# A minibinder along the surface of RdgC

The binder covers a long, mixed surface of the recombination-associated protein RdgC. At one end, nonpolar side chains lie beside acidic ones. The middle is a stretch of strand and loop rich in proline and valine, and the far end offers arginines from separate loops.

Target sequence: MQTPFSVKNLIVFRMSRDVDFSKLEEQAVHFKFTPCGSQDMAKSGWISPMGDEFESLTHQTSGIILLCVKSEKKNIPSSFIKEKLDEKVTKLETEQQRKLKRTEVASLKDEILQTLLPVTLPKTTRTFIWVDTQAGLIIVDAASARRAEDVTALLRKTIGSLPVVPLTMENPIELTVTEWVRSGNLPAGLALGTDATLKAILEEGGTVTARNQDLICDEIANHIEAGKVVVKVALDWQGRISFVLKDDFTIGRVRFSETLKEQNDDIDREDFSQRFDADFVLYTGELMSVINTLITGLGGEAERKVDDTVQQ

Starting binder, 71 residues: MKISSKKARKIILNAELFSLKSIEKQLKRRIRFMKYNPDPDEEEKEYYRSLKKRLKETEAEIKEVEKELKQ

Co-folded model of the target and the binder:
Amino acid sequence: MQTPFSVKNLIVFRMSRDVDFSKLEEQAVHFKFTPCGSQDMAKSGWISPMGDEFESLTHQTSGIILLCVKSEKKNIPSSFIKEKLDEKVTKLETEQQRKLKRTEVASLKDEILQTLLPVTLPKTTRTFIWVDTQAGLIIVDAASARRAEDVTALLRKTIGSLPVVPLTMENPIELTVTEWVRSGNLPAGLALGTDATLKAILEEGGTVTARNQDLICDEIANHIEAGKVVVKVALDWQGRISFVLKDDFTIGRVRFSETLKEQNDDIDREDFSQRFDADFVLYTGELMSVINTLITGLGGEAERKVDDTVQQ
Amino acid sequence: MKISSKKARKIILNAELFSLKSIEKQLKRRIRFMKYNPDPDEEEKEYYRSLKKRLKETEAEIKEVEKELKQ
Repeated sequence: MQTPFSVKNLIVFRMSRDVDFSKLEEQAVHFKFTPCGSQDMAKSGWISPMGDEFESLTHQTSGIILLCVKSEKKNIPSSFIKEKLDEKVTKLETEQQRKLKRTEVASLKDEILQTLLPVTLPKTTRTFIWVDTQAGLIIVDAASARRAEDVTALLRKTIGSLPVVPLTMENPIELTVTEWVRSGNLPAGLALGTDATLKAILEEGGTVTARNQDLICDEIANHIEAGKVVVKVALDWQGRISFVLKDDFTIGRVRFSETLKEQNDDIDREDFSQRFDADFVLYTGELMSVINTLITGLGGEAERKVDDTVQQ
Repeated sequence: MKISSKKARKIILNAELFSLKSIEKQLKRRIRFMKYNPDPDEEEKEYYRSLKKRLKETEAEIKEVEKELKQ
């Protein structure tokens, strides 16, 4: 199976120090993906970013290193477990003419899980993560902070030390984005999309979601004047990438333009590796331009260290 | 039309409160992320302590602004 490079979400981490990735391929072998066994609830591990036909666990070009996490998780509805547990508890309480202890109920729940796990099919997910060694950033294609944390934890476990923190801005993103929508003046290369979520600053205020609407309009301006701030906004980068920015610098719904996606169509279709590499370089380069534009336009990255007298 | 100094003060305080709450949210996120690192080095430990100190200071400032808004 061949897997083309694609990105839908960005969760970005800042590396606080240089990290040695020179042994990453051999280190990753020790945490290679293995499927769930009969009693496993979940498994995660590294797979080849280019797909199952390939043995390499990393793809590396131009100071950017790509990995892929495969995860299997067996999902057993809690309501189904509760129903089966209630049945077993009722039966034993009737047979023994007593109420079961808390520890006895916990043991019955474990027995139910032990019975169900061998017959439960796992759900499979795959998550790209890449390291931009020149920028000092790690990017995870994940829609949730929890997934990104799990992926970075696997990388930390793999290499022994991974000094990263979530990327954060010095100033509240909501304030800057609200001014972009209020004024219509955005950083060069960025344009407003048609979707936003606005939330009142005061606890008693409301939330408004606008979809498929020109954001430069009286209705949106009135919400801002009433004390709402933009916490989520659709943006477009140079007609090449559309995405949604949230107030925690998470980026979702990434879409590349057809023009951008066609740029490497001259590469021989039989040379999957060459096309994959070309697309990887192209897309990560464009995404880095978006990230840098956002960092600058949002007023710069937050200081990591408390005692920085140079900036006083 | 008159612009009340009480209304002007309320506007300034609400803007300050919003900024402080955004900072608090960012600090809590970073603290949560660092709490689950099982083997932090000395630089990471010192950074974690500085984040917790900044969070306490930020929470105190929030309380003061909230108190002033109720006056």

The binder's first helix makes most of the contacts, with Phe18 near the target's Leu175 and Ile201, and Phe33 over its Val164 to Pro166. A loop and the second helix reach the target's Arg17 and Arg304.

All structures and binding outcomes here are computational predictions, not measurements. Each round mutates the incumbent, the best design so far, and is judged against it.

## The loop between the helices

Round 1 changes asparagine 37 to aspartate in the binder's loop, and the modelled interface holds level. Asn37 only brushes the target's Arg156, whereas the aspartate forms a salt bridge with Arg17 and a hydrogen bond with Ser161. The binder's Asp41 loses its own bridge to Arg17, however, and neighbouring contacts rearrange, so this looks like an exchange of partners. The starting design remains the incumbent.

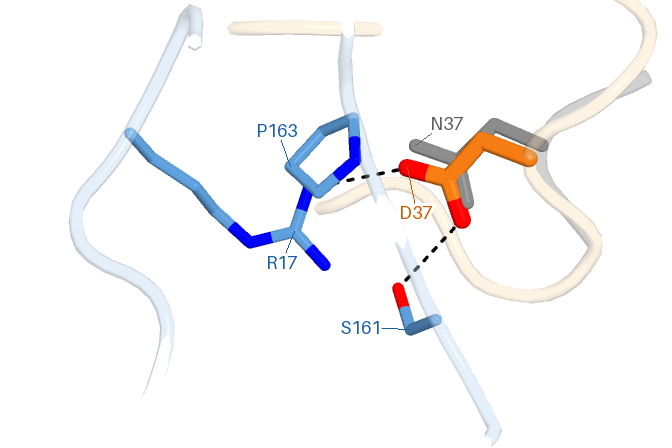
Asparagine 37 (gray, overlaid on the new pose) to aspartate (orange), with the target's Arg17, Ser161 and Pro163 in blue. These views use one predicted model apiece and draw its polar contacts as dashes; only those that persist from model to model count as bonds in the text.

## The middle of the first helix

In round 2, serine 22 to asparagine makes the modelled interface deteriorate. The serine sits against the target's Pro172 and hydrogen-bonds to Glu174. The variant cannot be placed reliably, but a plausible reading is that the longer amide fits poorly where a small hydroxyl reaches its partner.

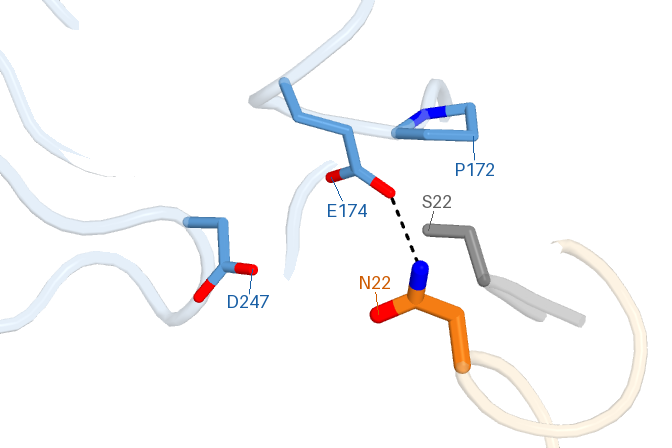
Serine 22 to asparagine, with the target's Pro172, Glu174 and Asp247.

Round 3 tries glutamine 26 to phenylalanine, and the modelled interface deteriorates. Gln26 lightly touches the target loop from Thr168 to Pro172. With no dependable pose for the variant, I can only infer that a rigid ring is hard to accommodate against this loop.

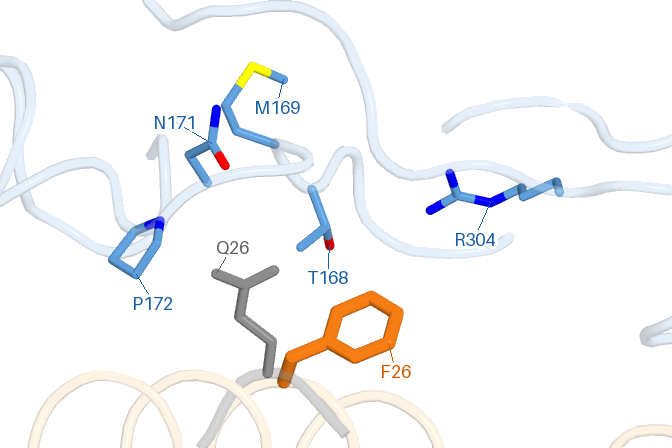
Glutamine 26 to phenylalanine, beside the target's Thr168, Met169, Asn171 and Pro172.

With lysine 25 to methionine in round 4, the modelled interface also deteriorates. Lys25 forms a salt bridge with the target's Asp247. Methionine keeps much of the length but has no charge, which may be why the binder's placement becomes uncertain.

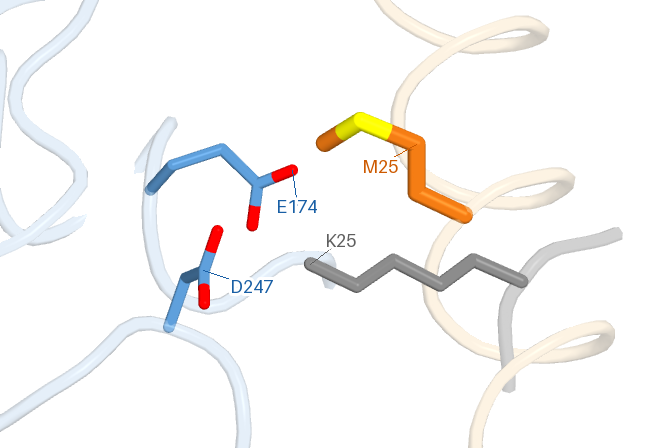
Lysine 25 to methionine, near the target's Glu174 and Asp247.

## The central strand and its flanks

Round 5 pairs phenylalanine 33 to leucine with glutamate 43 to glutamine, and the modelled interface deteriorates. Phe33 rests on the target's Phe13, Glu149 and Val164 to Pro166, while Glu43, in the second helix, pairs with Arg304. A ring and a charge disappear together and no clear pose remains, so the blame cannot be divided.

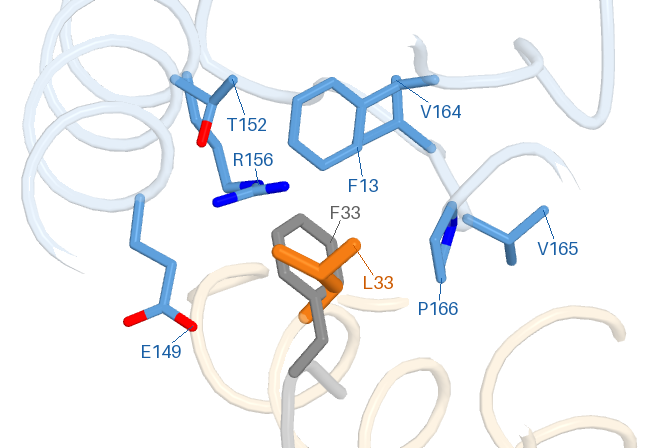
Phenylalanine 33 to leucine, among the target's Phe13, Glu149 and Val164 to Pro166.

Arginine 32 to asparagine, in round 6, leaves the modelled interface essentially unchanged. This first-helix arginine only grazes the target's Glu149, and the asparagine finds no lasting partner. Apparently the contact is worth little, and the mutation is not kept.

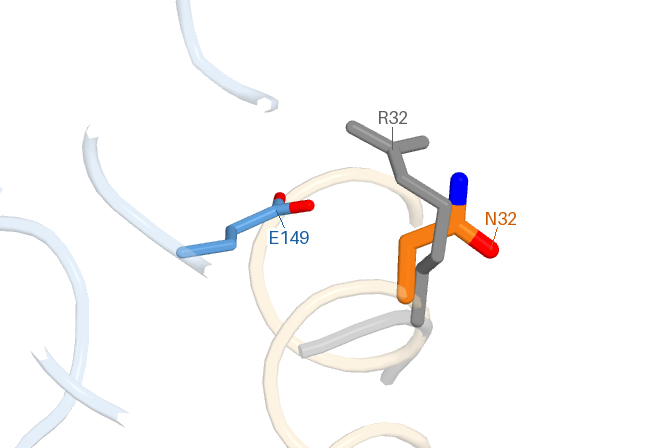
Arginine 32 to asparagine, with the target's Glu149.

Round 7 combines glutamine 26 to leucine with asparagine 37 to tryptophan; the modelled interface deteriorates. Both original residues are polar and make glancing contacts, Gln26 with the target's Thr168 loop and Asn37 with Arg156. Either hydrophobic replacement could be unsuitable, and the variant's pose is too uncertain to say which.

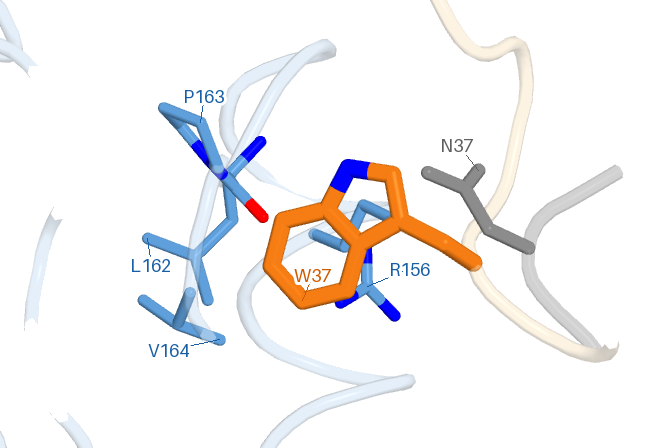
Asparagine 37 to tryptophan, overlaid on the earlier pose near the target's Arg156 and Pro163.

## Both ends of the interface and the ground between

Phenylalanine 18 to tryptophan and glutamate 43 to phenylalanine come together in round 8, where the modelled interface deteriorates. Phe18 lies against the target's Glu174, Leu175, Ile201 and Val229. Tryptophan might crowd that site, or losing the bridge from Glu43 to the target's Arg304 might matter. No trustworthy pose emerges, and neither mutation is isolated.

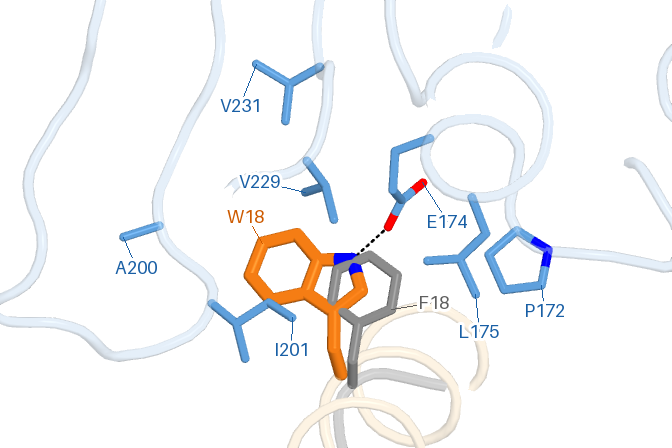
Phenylalanine 18 to tryptophan, with the target's Glu174, Leu175, Ile201 and Val229.

Round 9 takes tyrosine 47 to glutamine in the second helix, and the modelled interface is about the same. The tyrosine leans on the target's Arg304, while glutamine just reaches Ser16 and Val165. The binder's Glu43 also loses its bridge to Arg304, and Phe33 gains contact with the target's Thr152. The hold on Arg304 seems dispensable here.

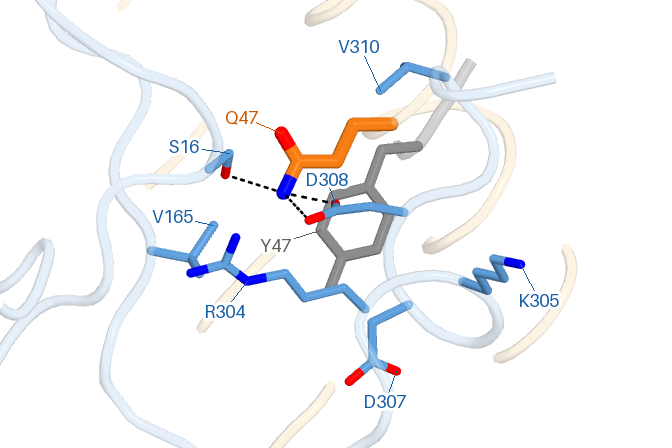
Tyrosine 47 to glutamine, near the target's Ser16, Val165 and Arg304.

In round 10, glutamine 26 to glycine with phenylalanine 33 to tyrosine brings no real change to the modelled interface. Gly26 gives up glutamine's light contacts. Tyr33 keeps the ring's partners and adds hydrogen bonds to the target's Thr152 and Arg156. A gain may be cancelling a loss, since glycine tends to weaken helices, or both may be neutral. The starting design is still the incumbent.

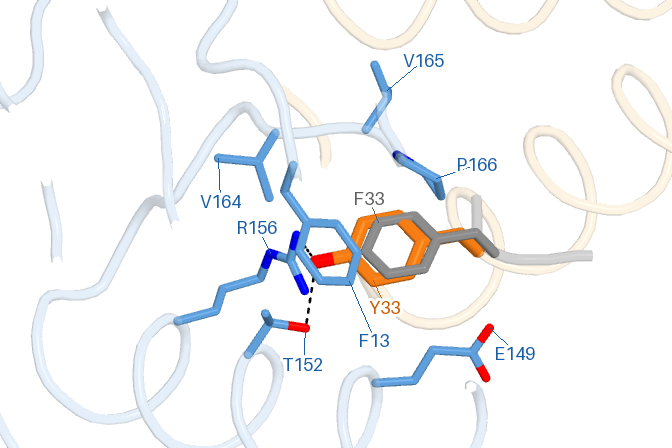
Phenylalanine 33 to tyrosine, with the target's Thr152, Arg156 and Val164 to Pro166.

Round 11 changes phenylalanine 18 to arginine, and the modelled interface improves greatly. Arg18 keeps contact with the target's Ile201 but leaves Glu174, Leu175 and Val229 for Leu202 and Gly227. The whole binder shifts: its Leu17, Lys21 and Ser22 now meet the target's Leu202, Ile201 and Leu175, respectively. Further along, its Arg30 loses a hydrogen bond to Thr168, and its Phe33 moves off Phe13 and Glu149.

No salt bridge to Arg18 appears. My inference is that its long, flexible chain can lie along the nonpolar surface with its charge exposed to water, letting the helix settle differently. This design becomes the incumbent.

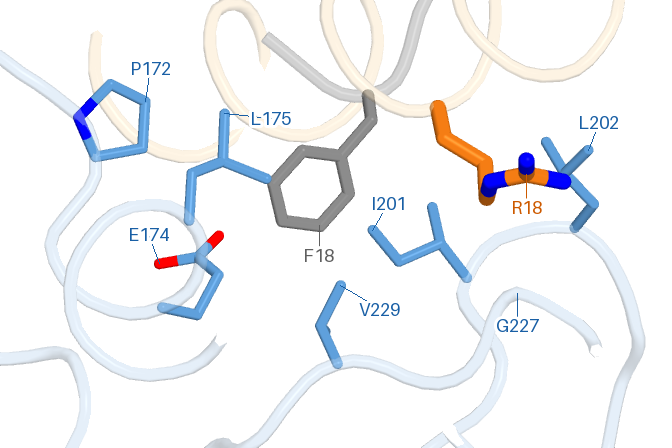
Phenylalanine 18 to arginine, with the target's Leu175, Ile201, Leu202 and Gly227.

## Around Pro166 and Val306 of the target

Round 12 tests phenylalanine 33 to leucine alone, and the modelled interface deteriorates sharply. In the shifted pose, the ring covers the target's Pro166 and Thr168; with leucine, the binder has no convincing placement. Aromatic faces stack well against proline, and a smaller, branched side chain probably cannot substitute.

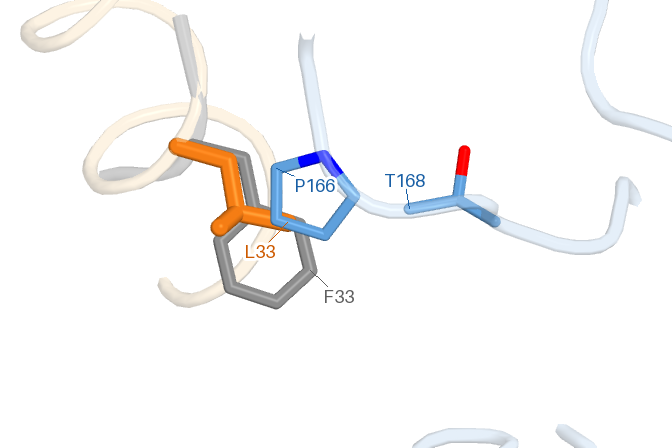
Phenylalanine 33 to leucine, overlaid on the earlier pose with the target's Pro166 and Thr168.

After glutamate 46 to histidine in round 13, the modelled interface stays much as it was. This second-helix position goes from skimming the target's Val306 to resting against it. The added contact is peripheral and seems to count for little, so Glu46 stays.

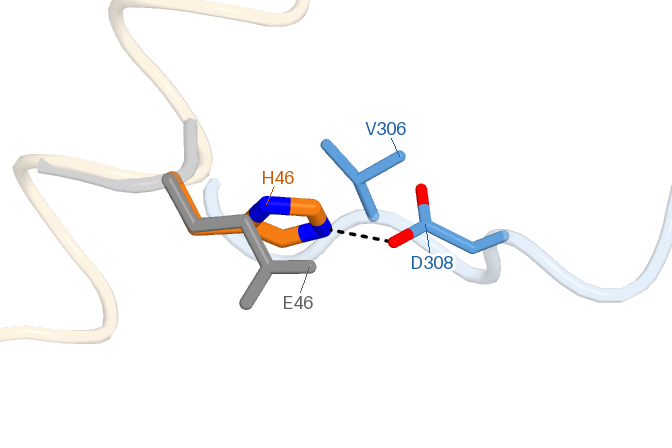
Glutamate 46 to histidine, beside the target's Val306 and Asp308.

Round 14, tyrosine 36 to phenylalanine at the end of the first helix, also leaves the modelled interface level. Both rings touch the target's Phe13 and Glu149, and the backbone hydrogen bond with Arg156 survives. Phenylalanine loses the hydrogen bond to Glu149 but adds contact with Thr152, Val164 and Pro166. The hydroxyl appears optional, though the incumbent retains it.

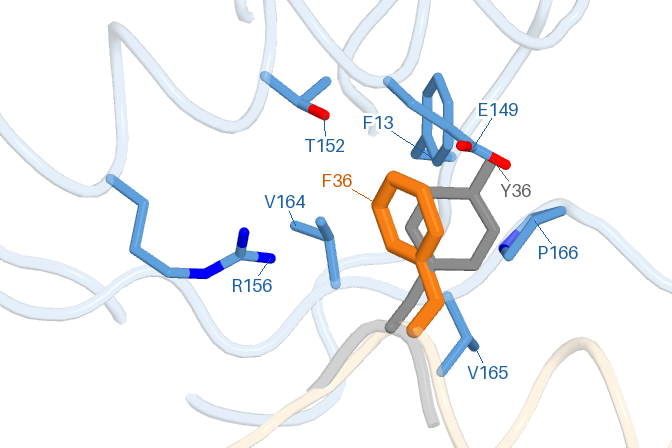
Tyrosine 36 to phenylalanine, among the target's Phe13, Glu149, Arg156 and Pro166.

Round 15 changes phenylalanine 33 to tyrosine, and the modelled interface improves. Tyrosine covers the target's Pro166 and Thr168 just as phenylalanine does, with no new hydrogen bond, so the contacts do not explain the gain. Unlike in round 10, the mutation comes alone and in the shifted pose. Tyr33 joins Arg18 in the incumbent.

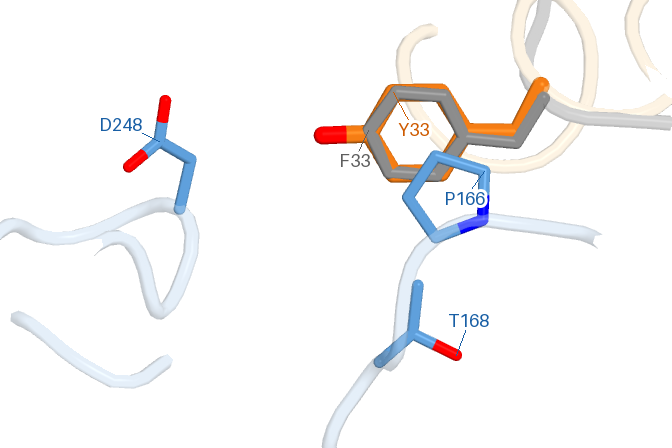
Phenylalanine 33 to tyrosine, with the target's Pro166, Thr168 and Asp248.

## Charged patches facing the first helix

Round 16 changes tyrosine 36 to arginine, and the modelled interface deteriorates. Arg36 forms a salt bridge with the target's Glu149, but approaches the like charge of Arg146 and gives up the contacts with Phe13, Pro166 and Arg156. The binder shifts, and its Gln26 trades hydrogen bonds to the backbone of the target's Met169 and Asn171 for the backbone of Asp247. The new bridge probably cannot repay the repulsion and the missing ring.

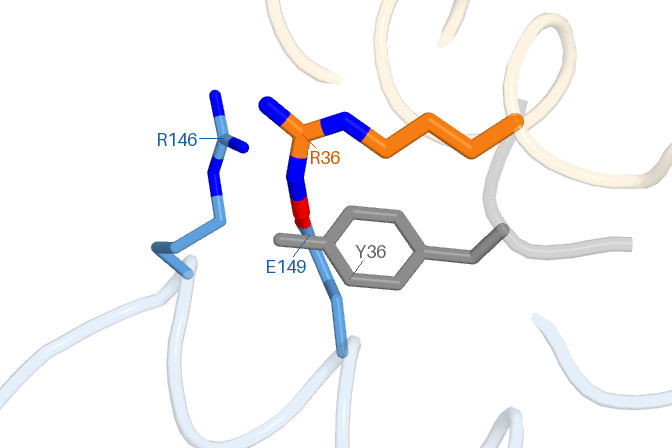
Tyrosine 36 to arginine, with the old binder overlaid on the new pose, near the target's Arg146 and Glu149.

Round 17 brings alanine 15 to leucine and lysine 25 to arginine, and the modelled interface improves. Neither residue at position 15 makes sustained contact with the target. Arg25 preserves the lysine's salt bridges, by now to both Glu174 and Asp247, despite coming close to the target's Lys199. The binder's Arg18 moves from Gly227 to Val229, and its Asn14 releases Leu202. Arginine's broad charged group may span the acids better, or leucine may steady the helix; neither can claim the credit alone. Both are kept.

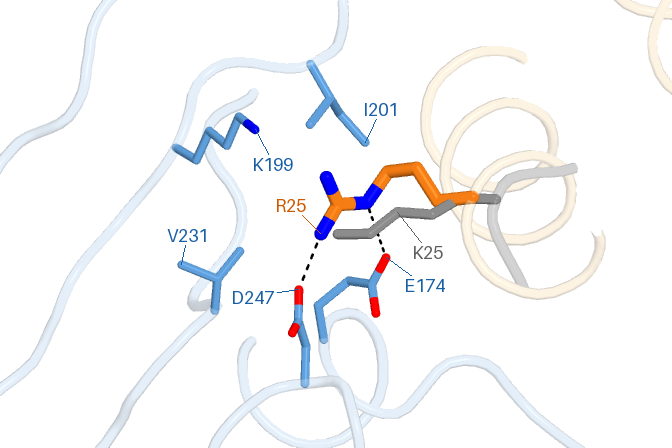
Lysine 25 to arginine, with the target's Glu174, Lys199 and Asp247.

## What the RdgC surface asks of a binder

The best design overall carries Leu15, Arg18, Arg25 and Tyr33. Its modelled interface is confidently placed and improves greatly on the starting one.

Final binder: MKISSKKARKIILNLELRSLKSIERQLKRRIRYMKYNPDPDEEEKEYYRSLKKRLKETEAEIKEVEKELKQ

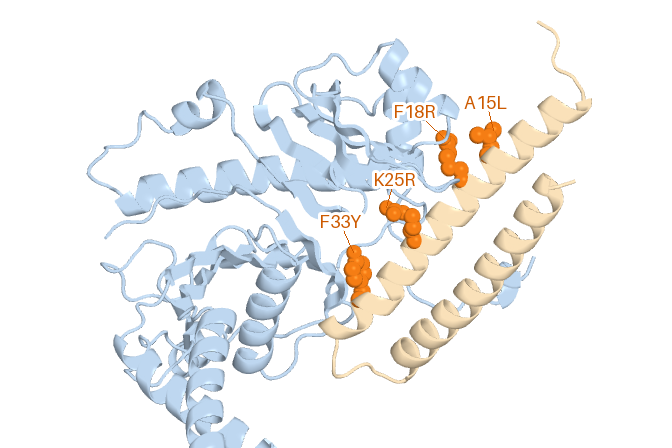
The final complex, with the target pale blue, the binder pale orange and the mutated side chains as orange spheres.

The predictions favor an interface carried mainly by the first helix. At binder position 18 they prefer arginine to phenylalanine, lying along the target's Ile201, Leu202 and Val229. Position 22 suits a small serine that reaches Glu174, and position 25 a positive charge between Glu174 and Asp247. Positions 33 and 36 call for aromatic rings around the target's Pro166: tyrosine at 33 in the shifted pose, and either tyrosine or phenylalanine at 36.

The models argue against asparagine at 22, methionine at 25, phenylalanine at 26, leucine at 33 and arginine at 36. The mutations tried singly at binder positions 32, 37, 46 and 47 make little difference, even when they add contacts. On this surface, the predictions favor preserving the central rings and the charge pairing at Asp247, and judging any new salt bridge by what it displaces.